Mutations in a minibinder against a ClpX-type ZB domain-containing protein

The surface covered by the binder was a largely helical face of a ClpX-type ZB domain-containing protein from Bacilli. Aromatic and methionine side chains lay there among acidic ones, with loops running alongside. The binder was a helical miniprotein of 91 residues.

Target sequence: MNNELAGLYECFNKDGIALFTDKLIEFINKYEYVFSKFVFKDTLEAIKKFDSIDFYLGTSEDNLEAMVFHYSGQMKKATEEEICYNVIHLIWDIATFMTQEVCPSCQDENLKIASSIDGTKIYKTCDNCLITILNNEFIDRPQEMISATKEQVNKIV

Starting binder sequence: MSMKETVEKLIREAKYKELRKYLEEIIKQHGPDEAAELAEEILDIIEEYIKKNGDKITPAQKAVIAFALRFLEKLFPIYYKRIDKILEMLQ

Predicted starting complex, target first:
């Protein structure tokens, strides 16, 4: 598990962002029995079905390259829980559209567009201070959020 | 001025953007394994600061500490449990 993931990260430059993302999803499907211990069932089922073509990129290829280079050594030593955390947050960073709207709380990060699992609610959220906005109102952060698809983002932008 | 003194000063003065920039520069100058050891030292400094200052930590200083901890959590997933514990202490 560990060395396989580190190997995926080390191959990012050869694969590019789309193939790399598909390989991360394949890795999740291969190790579902591990991910299911640490990831909510409905969230995991949604992520297992992600196709990179359905999402706007949330980060640049250069930034992703720097991140996966930084993570690869850590994943060689990581616990199963730390691996699952890193992989899920990495998919969030890749697939979650970042707007030009600055977070009203921290003034340091731009808001991202997220979705409820059933796709009926579209949130703006800050990765830094975790505030969550639904219909222009601050709400308690939902237990589960996933990246919004291009279709969902286009309805709100 | 030492890393410890610098981090403590920037927390005390509630200067998050300067603290983040300082941490980024230190971490960038090292390979991933050395950066992880350095991050652990930074977590030790922050944890000690919280324990030492307790209720004297202002809301602005708490916000700076929390933002710095979430920045480190993103870069060092191997510390995410420890960082979550430190964030609980801050409340």
């Amino acid at each position: 598990m560990n060395n396989e993931l580190a190997g995926l990260y080390e191959c990012f430059n050869k694969d590019g962002i789309a193939l790399f993302t598909d390989k991360l999803i394949e890795f999740i499907n291969k190790y579902e029995y591990v991910f299911s211990k640490f990831v909510f069932k409905d969230t995991l089922e949604a992520i297992k079905k992600f196709d990179s073509i359905d999402f706007y990129l949330g980060t640049s290829e250069d930034n992703l390259e720097a991140m996966v280079f930084h993570y690869s050594g850590q994943m060689k030593k990581a616990t199963e829980e730390e691996i699952c955390y890193n992989v899920i947050h990495l998919i969030w960073d890749i697939a979650t559209f970042m707007t030009q709207e600055v977070c009203p709380s921290c003034q340091d990060e731009n808001l991202k567009i997220a979705s409820s699992i059933d796709g009926t609610k579209i949130y703006k959220t800050c990765d830094n201070c975790l505030i969550t906005i639904l219909n222009n109102e601050f709400i308690d952060r939902p237990q589960e959020m996933i990246s919004a698809t291009k279709e969902q983002v286009n309805k709100i932008v | 001025m030492s890393m410890k003194e610098t981090v403590e000063k920037l927390i005390r003065e509630a200067k998050y953007k300067e603290l983040r920039k300082y941490l980024e520069e230190i971490i960038k100058q090292h390979g991933p394994d050395e950066a992880a050891e350095l991050a652990e030292e930074i977590l030790d400094i922050i944890e000690e600061y919280i324990k030492k200052n307790g209720d004297k930590i202002t809301p602005a200083q708490k916000a700076v500490i929390a933002f710095a901890l979430r920045f480190l959590e993103k870069l060092f997933p191997i510390y995410y449990k420890r960082i979550d514990k430190i964030l609980e202490m801050l409340q």

All structures and outcomes described here were computed, and none was measured. Each mutant was compared with the parent sequence, the best design up to that point. Mutations always refer to the binder.

The first mutant carried leucine in place of Phe67, in helix 4, and valine in place of Ile78, in the following loop. Predicted binding was stronger, and it became the parent sequence. Leucine kept contact with the target's Asn128 and exchanged Cys106 and Cys129 for Asp108. Valine still lay against the target's Gln74 and Glu82 and added a backbone hydrogen bond to Gln74. Either mutation could have been responsible.

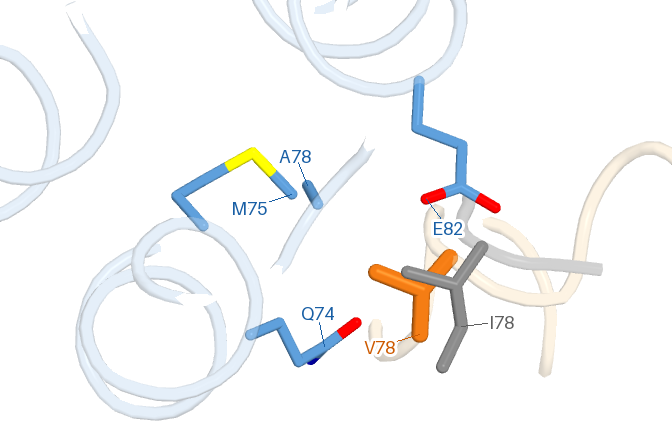
Valine in place of Ile78 near the target's Gln74 and Glu82, with the old side chain gray, the new one orange and target residues blue. Each close-up shows one of several predicted models, with close polar atoms joined by dashes; the description keeps to bonds found in a majority of the models.

Methionine in place of Tyr80, in helix 5, made predicted binding much weaker. Tyrosine had hydrogen-bonded to the target's Glu81 while resting against Glu82 and Tyr85. Methionine kept the packing but had no donor for that bond, and neighbouring hydrogen bonds also disappeared. A ring bearing a polar group thus seemed useful here.

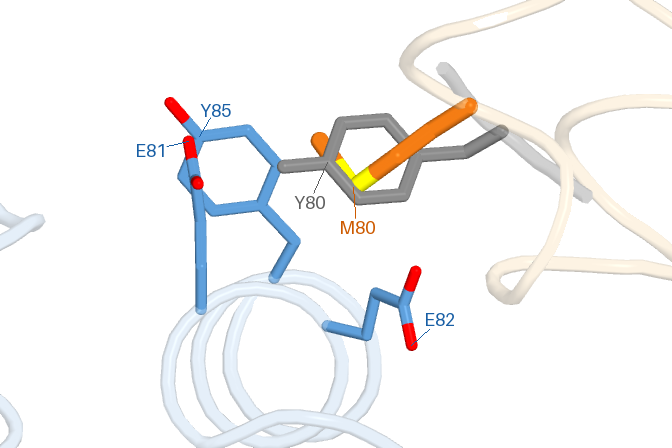
Methionine in place of Tyr80, with the target's Glu81, Glu82 and Tyr85.

With serine in place of Lys74 and glutamine in place of Lys81, the mutant came out far behind in the prediction. No reliable binding arrangement was found. The lysines had formed salt bridges with the target's Asp93 and Glu81, respectively, so removing positive charge opposite this acidic surface was a plausible cause.

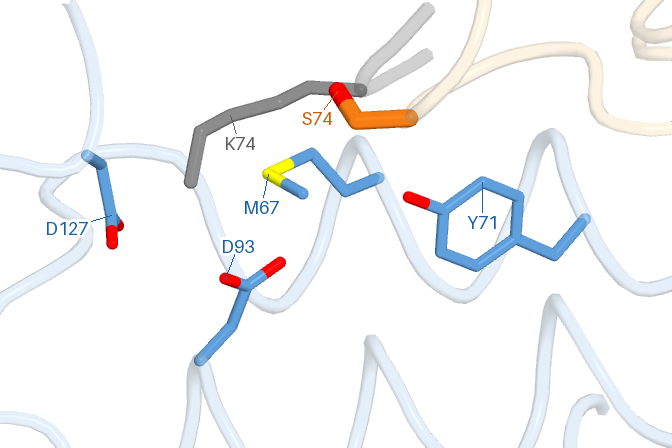
Serine in place of Lys74, with the target's Met67, Tyr71, Asp93 and Asp127.

Tyrosine in place of Lys81, on its own, also gave much weaker predicted binding. The complex again could not be modelled with confidence. Tyrosine could not reproduce the salt bridge to the target's Glu81, which suggested a need for a flexible, positive side chain.

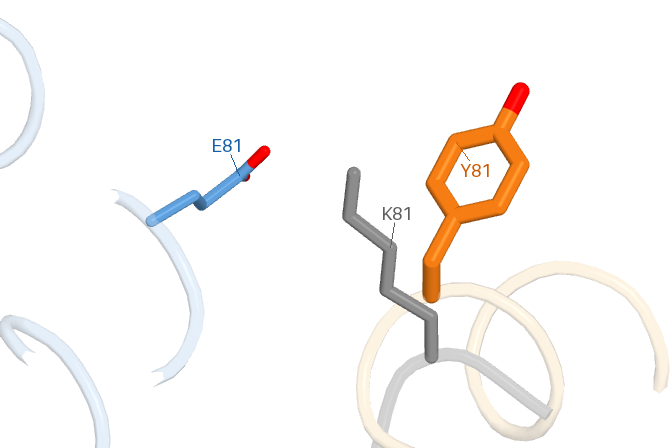
Tyrosine in place of Lys81, beside the target's Glu81.

Tryptophan in place of Leu75, at the end of helix 4, came out ahead in the prediction and entered the parent sequence. Like leucine, it touched the target's Met67 and His70 and made a backbone hydrogen bond to Gln74, but it also reached Ala66. The binder's Ile27 and Pro32 now met the target's His70 as well. The broad indole ring probably covered this patch more fully.

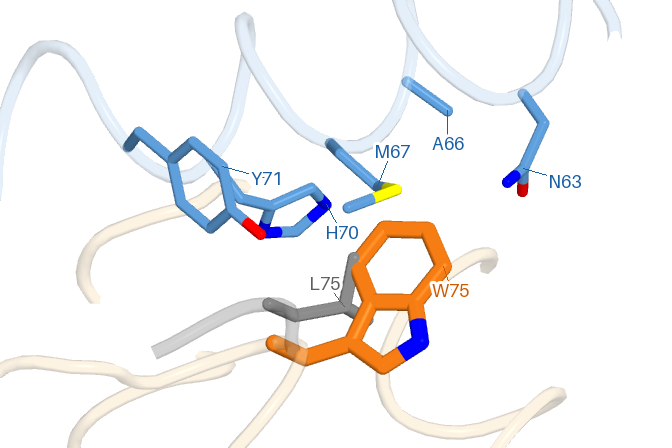
Tryptophan in place of Leu75, among the target's Ala66, Met67 and His70.

A mutant with leucine in place of Ile27, methionine in place of Phe76 and phenylalanine in place of Tyr80 had weaker predicted binding. Leucine only grazed the target's His70, and position 76 remained marginal. Phenylalanine preserved the ring's packing but, lacking a hydroxyl, lost the hydrogen bond to the target's Glu81, which may have contributed.

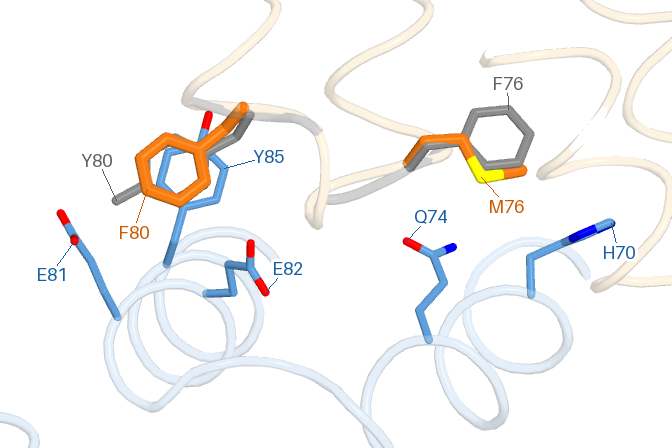
Phenylalanine in place of Tyr80 and methionine in place of Phe76, with the target's His70, Gln74, Glu81 and Tyr85.

Phenylalanine in place of Trp75, together with aspartate in place of Pro77, fell far behind in the prediction. No dependable complex emerged. The loop proline had nestled among the target's Tyr71, Met75, Tyr85 and Asn86, a largely nonpolar site where a charge would probably be costly, although the smaller ring at 75 could also have mattered.

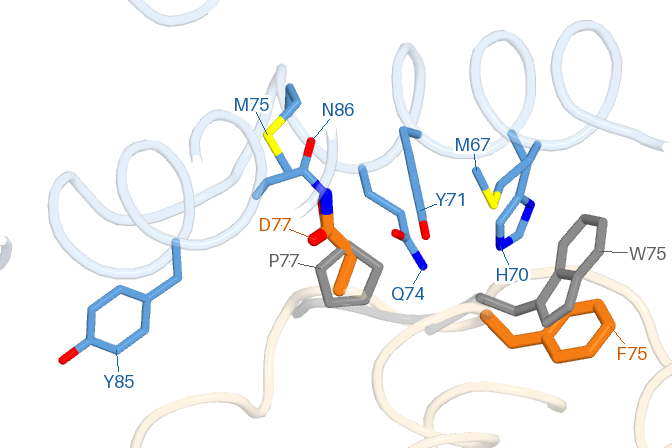
Aspartate in place of Pro77 and phenylalanine in place of Trp75, with the target's His70, Tyr71, Met75 and Tyr85.

Predicted binding was much weaker with glutamate in place of Tyr80. The new side chain retained contact with the target's Tyr85 but lost Glu81 and Glu82. Repulsion between carboxylates probably compounded the missing hydrogen bond.

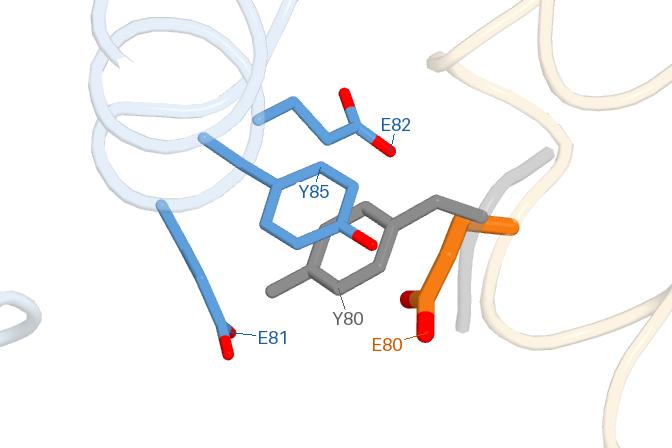
Glutamate in place of Tyr80, with the target's Glu81, Glu82 and Tyr85.

Asparagine in place of Ile27, methionine in place of Glu73 and isoleucine in place of Tyr80 together came out behind in the prediction. All the new side chains kept their packing partners. However, hydrogen bonds to the target's Tyr85, from position 73, and Glu81, from position 80, were gone, suggesting that nonpolar contact alone was insufficient there.

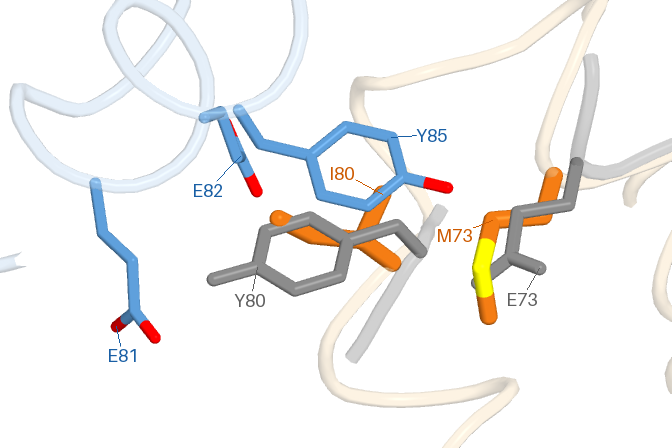
Isoleucine in place of Tyr80 and methionine in place of Glu73, with the target's Glu81, Glu82 and Tyr85.

Leucine in place of Ala63, leucine in place of Phe76 and histidine in place of Tyr80 gave weaker predicted binding. Neither leucine engaged the target appreciably. Histidine lay against the target's Glu82 and Tyr85 but, although capable of hydrogen bonding, did not contact Glu81 in this mutant.

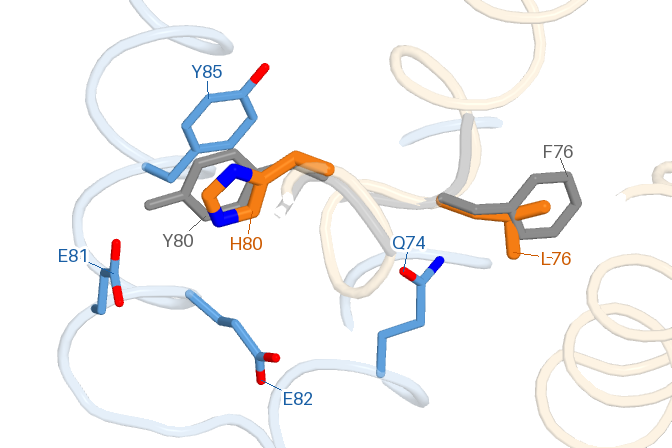
Histidine in place of Tyr80 and leucine in place of Phe76, with the target's Gln74, Glu81, Glu82 and Tyr85.

The next mutant had lysine in place of Arg20, glutamine in place of Glu73 and isoleucine in place of Val78. It came out ahead in the prediction and became the parent sequence. Lysine preserved the salt bridge from helix 2 to the target's Asp108, and the restored isoleucine reached the target's Ala78. Glutamine lost the hydrogen bond to the target's Tyr85, which was therefore dispensable, but removed a negative charge near an acidic face. The contributions could not be separated.

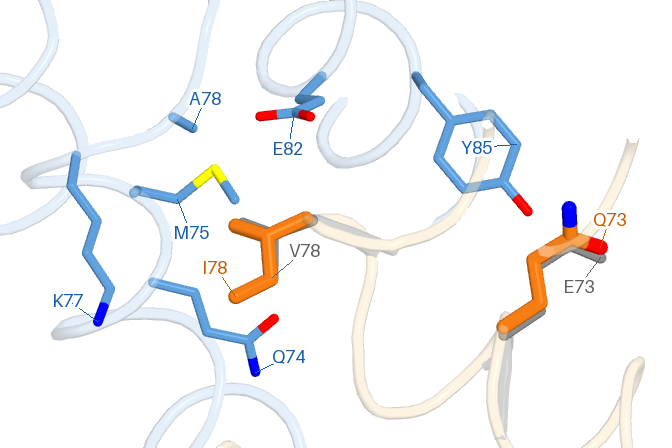
Isoleucine in place of Val78 and glutamine in place of Glu73, with the target's Gln74, Ala78 and Tyr85.

Alanine in place of Ile45, leucine in place of Ala63, alanine in place of Val64 and histidine in place of Tyr80 produced stronger predicted binding. This mutant became the parent sequence. Histidine now hydrogen-bonded to the target's Glu81, as tyrosine had, and leaned on Tyr85. The other mutated positions made no steady target contact, yet the binder's Glu24 and Lys28 gained hydrogen bonds to the target's Asn63. Altered packing within the binder may have adjusted its fit, so histidine could not be credited alone.

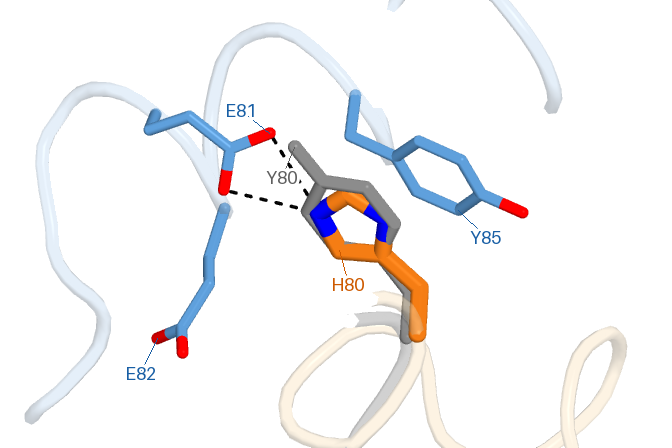
Histidine in place of Tyr80, with the target's Glu81, Glu82 and Tyr85.

Predicted binding weakened with isoleucine in place of Met3, alanine in place of Ile42, valine in place of Leu67 and asparagine in place of Gln73. Positions 3 and 42 lay off the interface, valine still met the target's Asn128, and asparagine gained a hydrogen bond to its Tyr85. The cost may have arisen in helix 2, which lost hydrogen bonds to the target's Asn63 and His70.

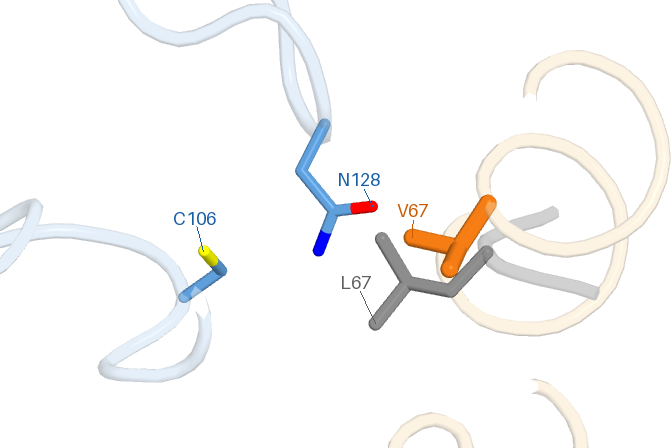
Valine in place of Leu67, with the target's Cys106 and Asn128.

Valine in place of Trp75, methionine in place of Pro77 and lysine in place of Ile78 left the mutant far behind in the prediction. Valine kept the backbone hydrogen bond but none of tryptophan's packing, methionine lost the target's Tyr85, and lysine lost its Gln74. The binder shifted, and helix 2 gave up contacts with the target's Asp108 and Asn63, suggesting that this stretch had set its orientation.

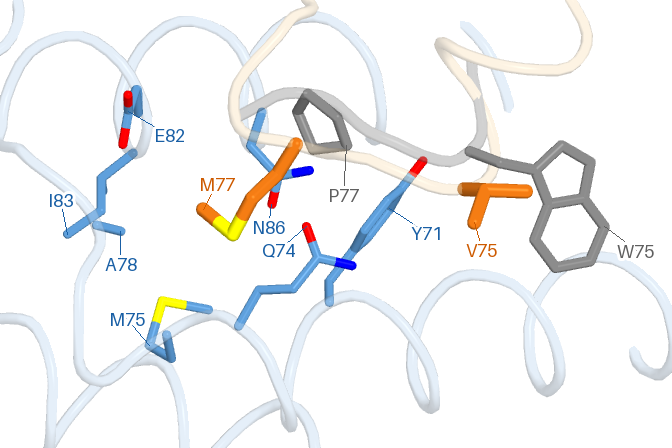
Methionine in place of Pro77 and valine in place of Trp75, with the target's Tyr71, Gln74, Met75 and Asn86.

Asparagine in place of Tyr16, with isoleucine in place of His80, came out behind in the prediction. The shorter asparagine no longer reached the target's Asp108, and isoleucine touched only its Tyr85. Each mutation removed a ring that had hydrogen-bonded to a carboxylate, and salt bridges gained elsewhere apparently did not compensate.

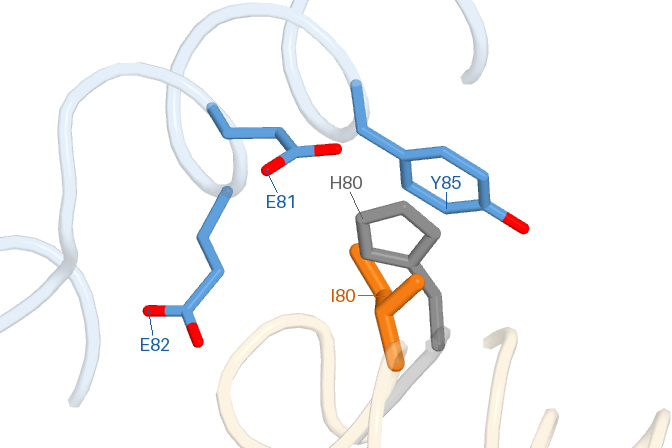
Isoleucine in place of His80, with the target's Glu81, Glu82 and Tyr85.

Glutamine in place of Lys20, tyrosine in place of Glu24, valine in place of Lys28 and tyrosine in place of His30 left predicted binding essentially unchanged. The parent sequence was retained. Position 20 lost its salt bridge to the target's Asp108, and position 28 its hydrogen bond to Asn63. Tyr24 both bonded to and rested on that target asparagine, perhaps offsetting the losses, while position 30 stayed peripheral.

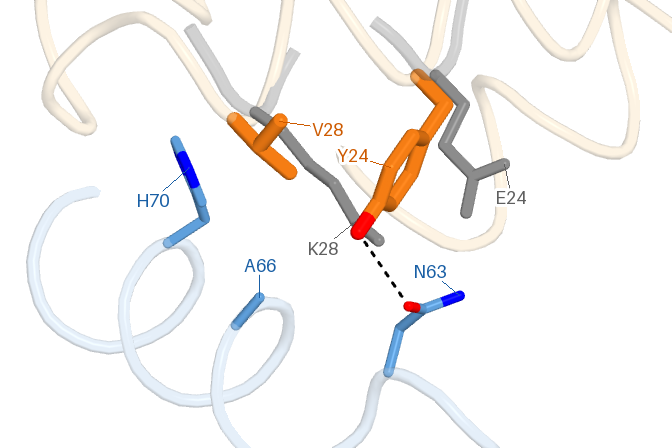
Tyrosine in place of Glu24 and valine in place of Lys28, with the target's Asn63, Ala66 and His70.

With asparagine in place of Lys17, serine in place of Ala35 and methionine in place of Gln73, predicted binding was much weaker. All the original residues had only brushed the target, and methionine actually increased contact with its Tyr85. The binder's His80 lost its hydrogen bond to the target's Glu81, but the contacts did not readily explain so large a decline.

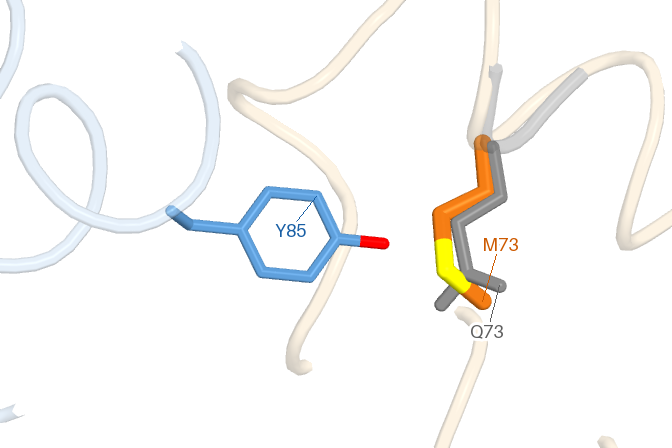
Methionine in place of Gln73, beside the target's Tyr85.

Methionine in place of Ala35 and lysine in place of His80 came out far behind in the prediction. Methionine settled against the target's His70, while nearby binder Pro32 lost the target's Gly73. Lysine, despite its complementary charge, touched only the target's Tyr85 and abandoned Glu81. Positive charge apparently could not substitute for a well-placed ring, though crowding at 35 may have shared the blame.

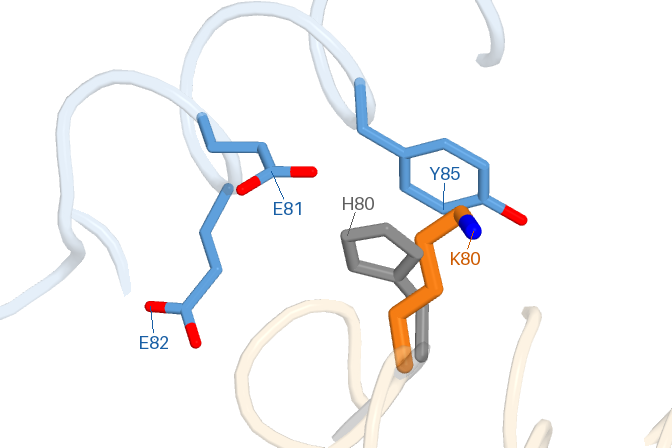
Lysine in place of His80, with the target's Glu81, Glu82 and Tyr85.

The best design was therefore the mutant that introduced Ala45, Leu63, Ala64 and His80 onto the inherited Lys20, Leu67, Gln73 and Trp75. Its interface was modelled with confidence, and its predicted binding was much stronger than that of the starting design.

Final binder sequence: MSMKETVEKLIREAKYKELKKYLEEIIKQHGPDEAAELAEEILDAIEEYIKKNGDKITPAQKLAIALALRFLQKWFPIYHKRIDKILEMLQ

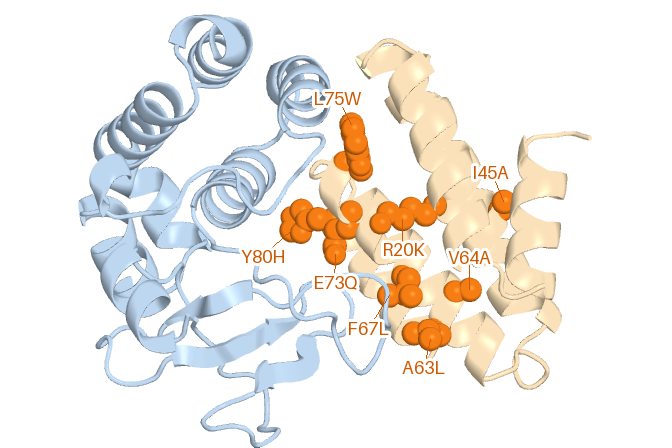
The whole final complex, with the target pale blue, the binder pale orange and side chains that differ from the start as orange spheres.

Overall, the predictions favored a nonpolar centre with polar contacts around it. At the centre, binder position 75 suited tryptophan, spread over the target's Ala66, Met67 and His70. Proline at 77 fitted among the target's Tyr71, Met75 and Tyr85, followed by isoleucine or valine at 78. Binder position 80 did best with tyrosine or histidine, provided the ring hydrogen-bonded to the target's Glu81. Lysine was favored at binder position 81 and, on less direct evidence, at 74, both facing acidic residues. Along helix 2, Tyr16 and Lys20 engaged the target's Asp108, and Glu24 and Lys28 its Asn63, although positions 20, 24 and 28 tolerated joint replacement. The predictions argued against acidic or purely nonpolar side chains at 80, removing the charge at 81, and shrinking Trp75 while replacing Pro77.